Researcher: The target is bacterial dephospho-CoA kinase: MLVIGITGTLGSGKGTIVEHLVKKHGFRHYSVREFLLQEIEKQGLPPNRDSMVKVANTLRKQYTPYYIVAELFDQAVNEGKDAVIESIRTPGEVEFLRQQEHFLLIAVDADPYLRYQRIKKRKSETDNIDFATFIENEKREMTATDPNKQNLQKCIQMADIKFLNNGAVKDLTNQVDEALFGNR

The starting minibinder is: MEERLRNLAEFFGRRFVRAVGREDRKRPITEEELEEVMRRIGRELLEEAIKVIAEMIREEARQ

A model of the two together, with the target as the first chain:
Amino acid sequence: MLVIGITGTLGSGKGTIVEHLVKKHGFRHYSVREFLLQEIEKQGLPPNRDSMVKVANTLRKQYTPYYIVAELFDQAVNEGKDAVIESIRTPGEVEFLRQQEHFLLIAVDADPYLRYQRIKKRKSETDNIDFATFIENEKREMTATDPNKQNLQKCIQMADIKFLNNGAVKDLTNQVDEALFGNR
Amino acid sequence: MEERLRNLAEFFGRRFVRAVGREDRKRPITEEELEEVMRRIGRELLEEAIKVIAEMIREEARQ
Repeated sequence: MLVIGITGTLGSGKGTIVEHLVKKHGFRHYSVREFLLQEIEKQGLPPNRDSMVKVANTLRKQYTPYYIVAELFDQAVNEGKDAVIESIRTPGEVEFLRQQEHFLLIAVDADPYLRYQRIKKRKSETDNIDFATFIENEKREMTATDPNKQNLQKCIQMADIKFLNNGAVKDLTNQVDEALFGNR
Repeated sequence: MEERLRNLAEFFGRRFVRAVGREDRKRPITEEELEEVMRRIGRELLEEAIKVIAEMIREEARQ
């Protein structure tokens, strides 16, 4: 079995890879978001963003910073199928997962303007920032003293395989297939 | 009693039980497999416990 972790820049195509692995290769999808929504329901909290942040922070402080991905990893191993775990954002999560058998971290990136255009297309005009603001926001997330923002940059640096998504969806999924499964 | 250490024991205990009793295993765990699980998860627990204890010592040294 293979457990793939995915990290990468905003708008780079992480979802495209997840969908490809699930639909074409039969991977099970383990989502940090779905894990948190289940915990929110168990605790009777409102199903909103604030509840997700609160539950995540509480669990990580209660146990370890990598608690959520460890739970997802153990669920994947127990099921015994190939798995993809998305939303890996901290080096501690990567370090834990790399110590586990059968784990591989992939990162995906793309030209900043392409990523900007993809994000605007998905979010509609209600979240209308210009390209310069997008770059400044991302730079603060990648180089600020905030551990989470610098943590994403470090996670990408720690990836076993890095993909560049500057072309069509088929170009990205072909790269994934060649790197992970050979010429299938 | 430090609740953080208790929480670590609970978490890694669950990980140990899951690794020993994996639902996809069709046969009993072998002694060699059990030893490997204990060694791996025991190391993980020890490493985290050392971090918690070190932080508790630093916190007690602060004003």

Modeller: Every structure and effect on binding here comes from computation, not experiment.

Researcher: Is the F11W/E23Y variant predicted to bind the target more strongly?

Modeller: No, it appears to bind more weakly. The binder's Trp11 reaches more surface than phenylalanine and hydrogen-bonds to the target's Glu71, but the binder's Arg14 loses its salt bridge to that glutamate. Tyr23 also gives up Glu23's contact with the target's Asn78. Either mutation could be responsible.

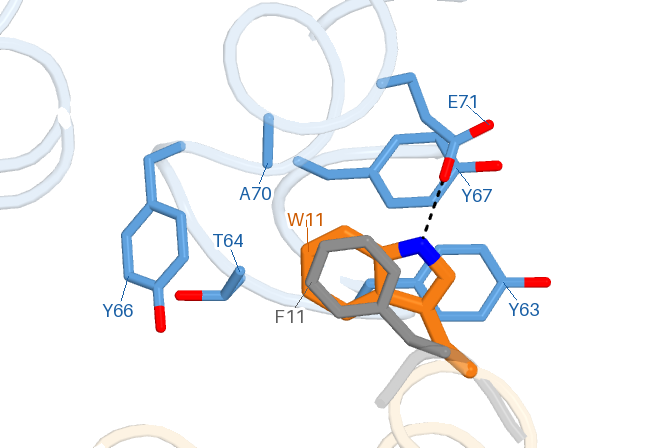
F11W beside the target's Tyr63, Tyr67 and Glu71, with the old side chain gray, the new one orange and target residues blue. These views use one predicted model apiece and draw its polar contacts as dashes; the text counts only contacts that most of the models share.

Researcher: Does the F12W/D24R variant still hold onto the target as well as before?

Modeller: No, it is predicted to hold on less well. The binder's Trp12 only grazes the target, as phenylalanine did, and Arg24 loses Asp24's contact with the target's Gly80. The binder shifts, trading several other contacts.

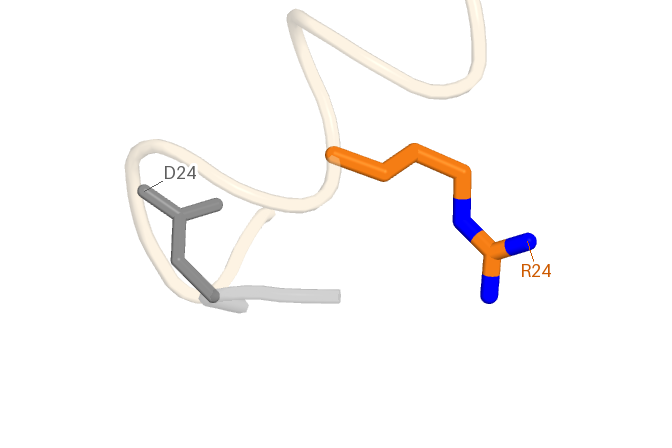
D24R, with the old binder laid onto the new pose and no target residue close enough to draw.

Researcher: Does N7L/R15K/R18Y do anything to binding at all?

Modeller: Yes, it greatly weakens predicted binding, leaving no reliable placement. Leucine lacks the amide with which the binder's Asn7 bonds to the target's Gln62 backbone. The binder's Arg15 and Arg18 pair with the target's Asp74 and Glu71, and tyrosine removes one of those positive charges.

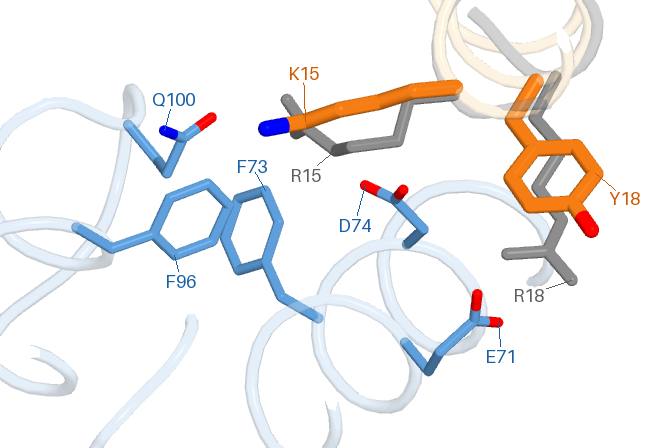
R18Y and R15K overlaid on the earlier pose, near the target's Glu71, Asp74 and Phe96.

Researcher: What's the likely effect of F11V/R15Y?

Modeller: Likely a large loss in binding, with an uncertain pose. Valine is probably too small to fill the binder's Phe11 site against the target's Tyr63, Tyr67 and Ala70, while tyrosine cannot replace Arg15's salt bridge to the target's Asp74.

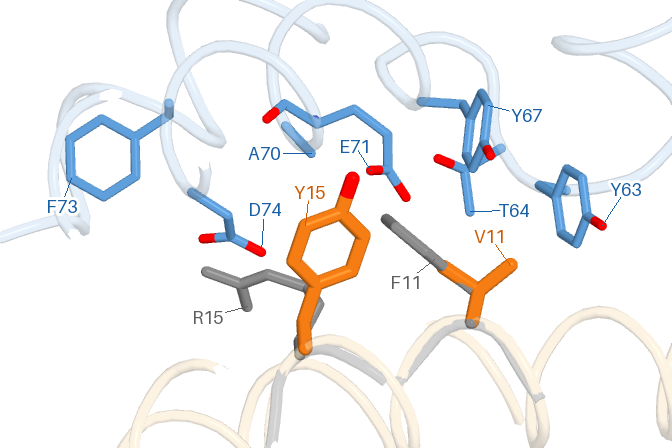
F11V and R15Y overlaid on the earlier pose, near the target's Tyr63, Tyr67 and Asp74.

Researcher: Would the N7H/R40S variant bind weaker than the best design so far, or stronger?

Modeller: Much weaker, most likely, and it cannot be placed reliably. Histidine may not reproduce the binder's Asn7 bond to the target's Gln62, and serine is probably too short to reach the target's Gln100 as Arg40 does.

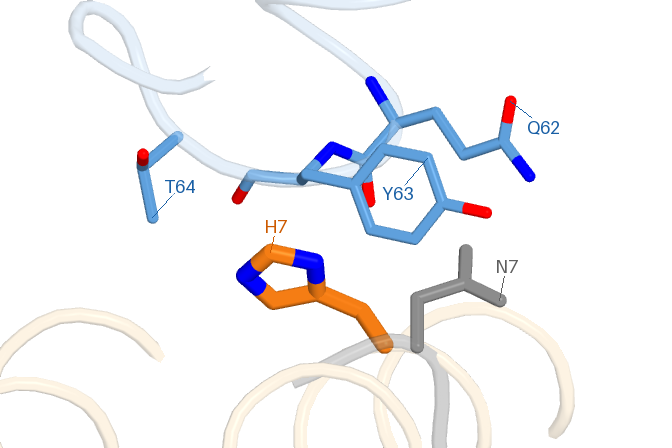
N7H overlaid on the earlier pose, beside the target's Gln62, Tyr63 and Thr64.

Researcher: Should I expect R4H/E60A to boost binding?

Modeller: Yes, a boost is likely, making this the best design so far. The binder's Arg4 had no lasting contact, whereas His4 hydrogen-bonds to the target's Tyr63 backbone, and the binder's Leu8 now rests against that tyrosine. Position 60 makes no steady contact either way, so histidine is the more plausible cause, though it isn't tested alone.

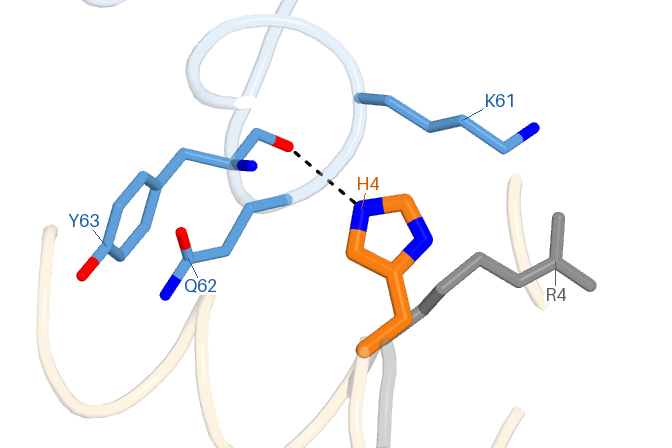
R4H beside the target's Lys61, Gln62 and Tyr63.

Researcher: Is N7M/E10I predicted to bind more strongly?

Modeller: No, it appears weaker. The binder's Met7 still lies against the target's Gln62 and Tyr63, but loses asparagine's backbone hydrogen bond, suggesting that greasy contact alone is a poor substitute. Ile10 loses Glu10's faint touch on the target's Tyr63.

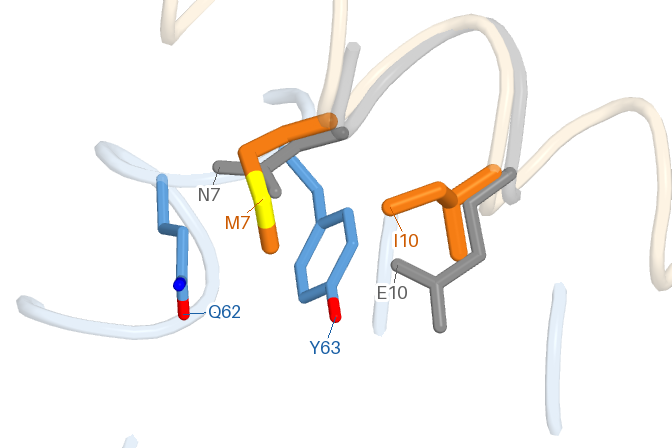
N7M and E10I near the target's Gln62 and Tyr63.

Researcher: Does L8M/G21A hold on as well as before?

Modeller: No, its predicted hold is far weaker. The binder's flexible Met8 only skims the target's Tyr63, where leucine sat snugly, and Ala21 just brushes the target's Asn78. Contacts with the target's Tyr66 and Gln100 also go, so small changes may unsettle the wider fit.

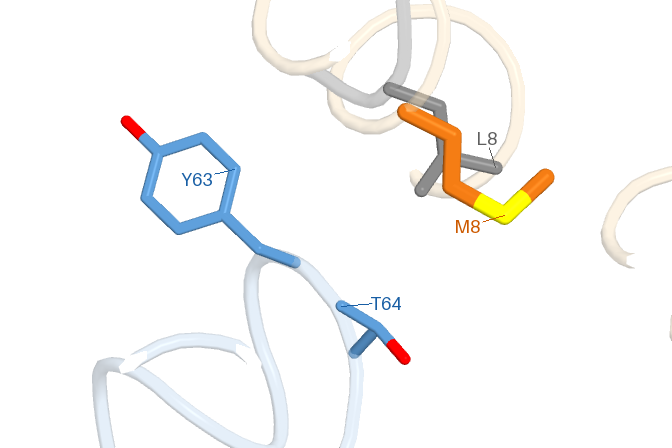
L8M beside the target's Tyr63 and Thr64.

Researcher: Does E10L/E23S do anything to binding?

Modeller: Yes, predicted binding drops sharply, with no dependable pose. The binder's Glu10 hardly meets the target, and Glu23 bonds to the target's Asn78 through its backbone, which serine retains. The contacts don't explain so large a loss.

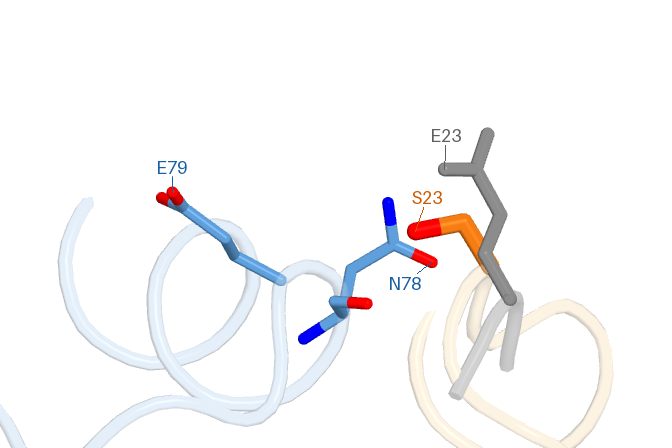
E23S overlaid on the earlier pose, near the target's Asn78 and Glu79.

Researcher: What's the likely effect of L8I/E10Q/E44Q?

Modeller: Likely a loss in binding. The binder's Ile8, like methionine, has little contact with the target's Tyr63, suggesting that leucine's shape matters. Gln10 makes no lasting contact, and Gln44 bonds to the target's Gln99, where Glu44 reached Gln100.

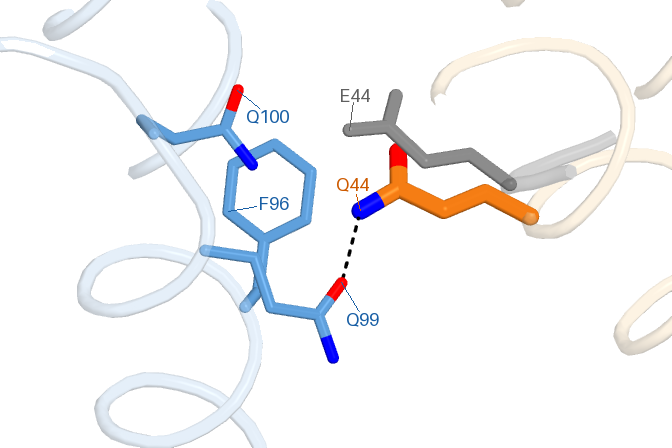
E44Q near the target's Phe96, Gln99 and Gln100.

Researcher: Would H4W/E48F bind weaker or stronger?

Modeller: Far weaker, most likely, with no trustworthy placement. The binder's His4 and Glu48 hydrogen-bond to the target's Tyr63 backbone and Tyr66, respectively. Tryptophan may be too bulky for the first role, and phenylalanine has no polar group for the second.

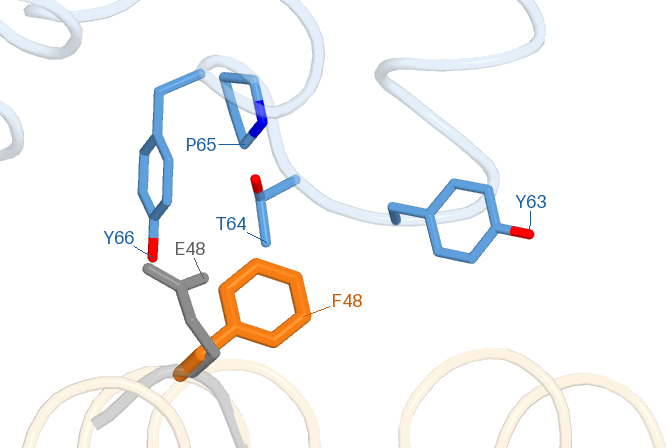
E48F overlaid on the earlier pose, near the target's Thr64, Pro65 and Tyr66.

Researcher: Should I expect F11W/D24L/R27G to boost binding?

Modeller: Yes, a boost is likely, and this becomes the best design so far. The binder's Trp11 keeps phenylalanine's nonpolar contacts and adds a hydrogen bond to the target's Glu71. Leu24 and the loop residue Gly27 have no steady contacts.

The binder shifts, so its His4 also bonds to the target's Lys61 backbone and its Arg22 pairs with the target's Asp74, although Asn7 and Arg14 lose hydrogen bonds. F11W appeared earlier in a weaker variant, so its value may depend on the accompanying mutations.

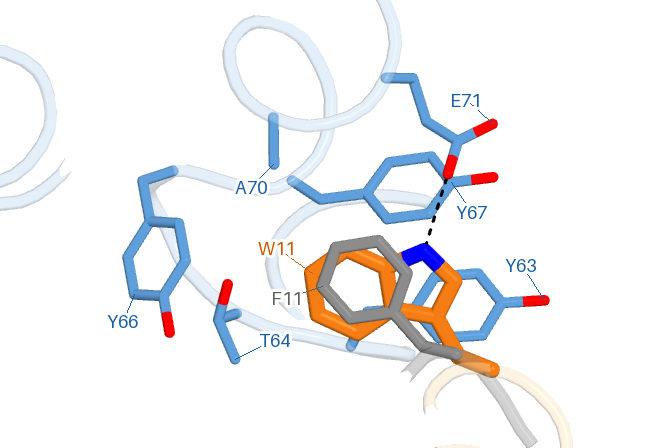
F11W among the target's Tyr63, Tyr67, Ala70 and Glu71.

Researcher: Is R14F/V52Y predicted to bind more strongly?

Modeller: No, it appears far weaker, and its pose is unresolved. The binder's Arg14 is now peripheral, but phenylalanine removes a positive charge near the target's acidic patch. The binder's Val52 nestles against the target's Thr64 and Tyr66, where tyrosine may be too large.

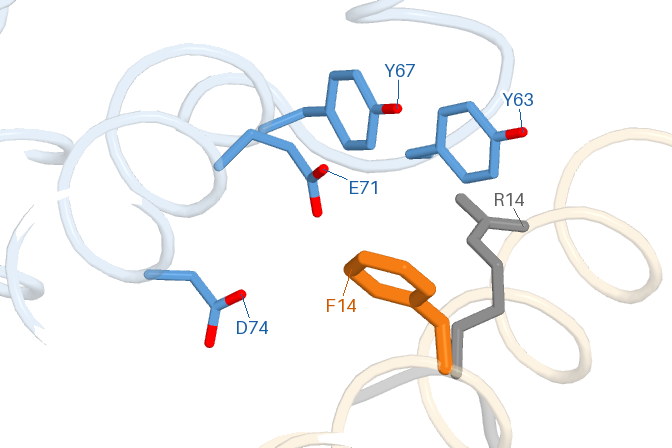
R14F overlaid on the earlier pose, near the target's Tyr63, Tyr67 and Glu71.

Researcher: Does E44P/M56V hold on as well as before?

Modeller: Yes, and it is predicted to hold even better, becoming the best design so far. Neither position in the binder's second helix has a steady target contact before or after, so contacts don't explain the gain. Proline usually disrupts helices, making this a poor basis for a general rule.

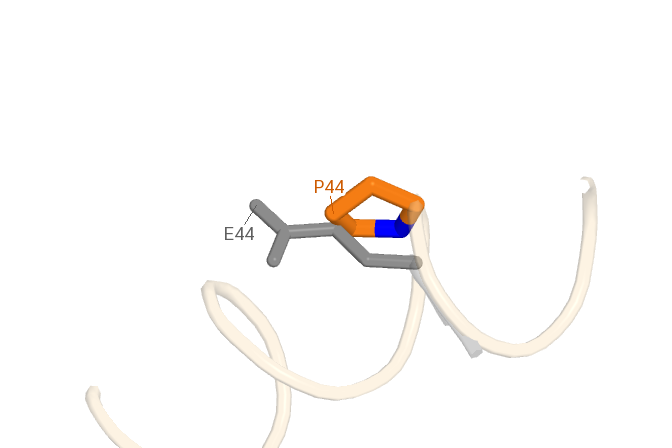
E44P, with no target residue close enough to draw.

Researcher: Does L8F/R22H/E48Q do anything to binding?

Modeller: Yes, it greatly weakens predicted binding, and no convincing pose emerges. Phenylalanine may fit the target's Tyr63 less well than the binder's Leu8. Histidine, shorter and mostly neutral, is unlikely to keep Arg22's salt bridge to the target's Asp74. Glutamine may accept a weaker hydrogen bond from the target's Tyr66 than Glu48 does.

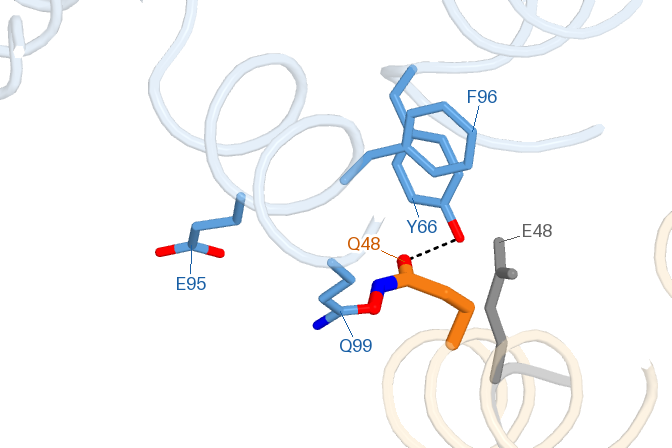
E48Q near the target's Tyr66, Glu95, Phe96 and Gln99.

Researcher: What's the likely effect of H4R/V37L?

Modeller: Likely a large loss. Back at binder position 4, arginine only grazes the target, forfeiting histidine's bonds to the target's Lys61 and Tyr63 backbone. The binder's Arg15 gains a salt bridge, but Arg22 loses one and Glu48 loses its hydrogen bond. Position 37 has no steady contact either way, which again points to His4.

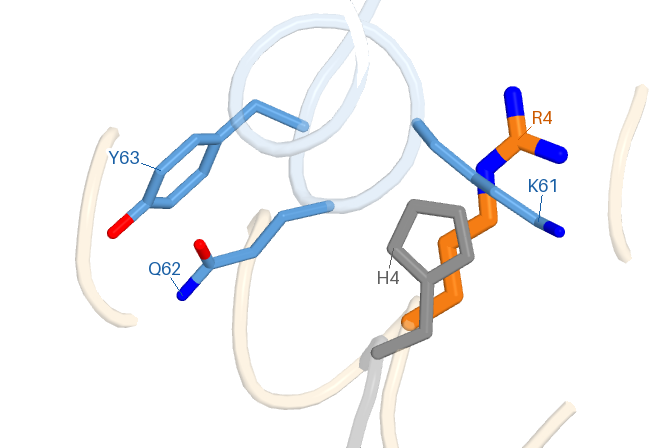
H4R beside the target's Lys61, Gln62 and Tyr63.

Researcher: Would E10Q/R18I/V52K bind weaker or stronger?

Modeller: Much weaker, most likely, without a settled pose. Isoleucine cannot make the salt bridges from the binder's Arg18 to the target's Glu71 and Asp74. Lysine puts a charge where Val52 meets the target's Tyr66 ring. The binder's Glu10 has no steady contact to lose.

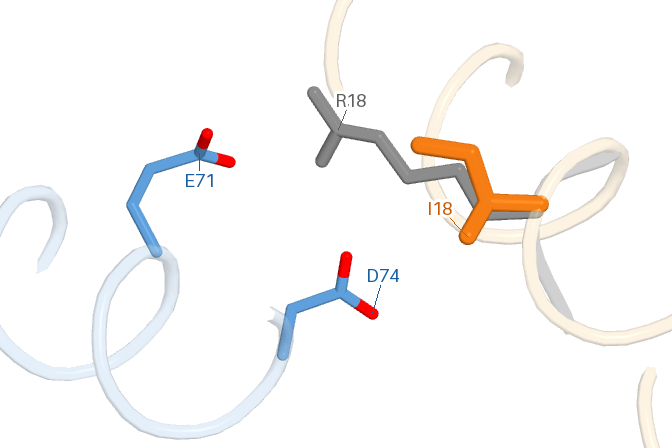
R18I overlaid on the earlier pose, near the target's Glu71 and Asp74.

Researcher: Should I expect R15I/E48T to boost binding?

Modeller: No, expect a steep decline and an uncertain placement. Threonine is probably too short to bond to the target's Tyr66 and lie against Phe96, as the binder's Glu48 does. The binder's Arg15 now only brushes that phenylalanine, though its charge may still help.

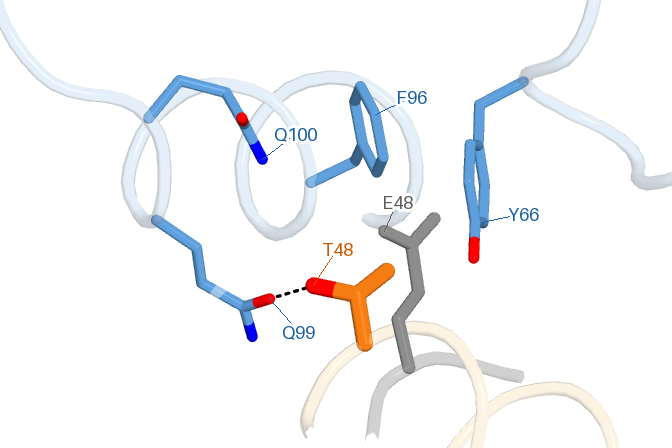
E48T near the target's Tyr66, Phe96, Gln99 and Gln100.

Researcher: Which design is best overall, and what does this target want?

Modeller: The best carries R4H/F11W/D24L/R27G/E44P/M56V/E60A and is predicted to bind far better than the start, with a confidently modelled interface.

Its sequence is: MEEHLRNLAEWFGRRFVRAVGRELRKGPITEEELEEVMRRIGRPLLEEAIKVIAEVIREAARQ

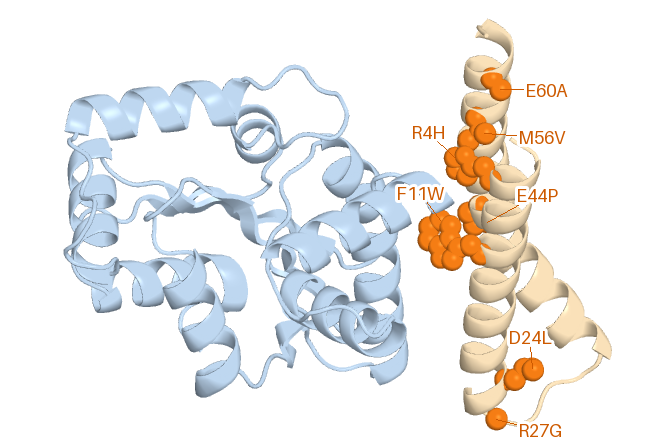
The final complex, with the target pale blue, the binder pale orange and side chains that differ from the start as orange spheres.

Modeller: The predictions favor a first helix that covers the target's Tyr63 and Tyr67. That means histidine at binder position 4 for backbone hydrogen bonds, asparagine at 7, leucine at 8 and a large aromatic at 11, where tryptophan can also bond to the target's Glu71. Further along, they favor arginines at 18 and 22 facing the target's Glu71 and Asp74, with the binder's Arg25 bonding to the target's Asn78. On the second helix, they favor glutamate at 48 and a compact valine at 52 against the target's Tyr66.

They disfavor replacing the arginines near the acidic patch, shrinking position 11, removing Glu48's carboxylate, or putting bulk or charge at 52. Because the mutations come in groups, each single-position preference remains an inference.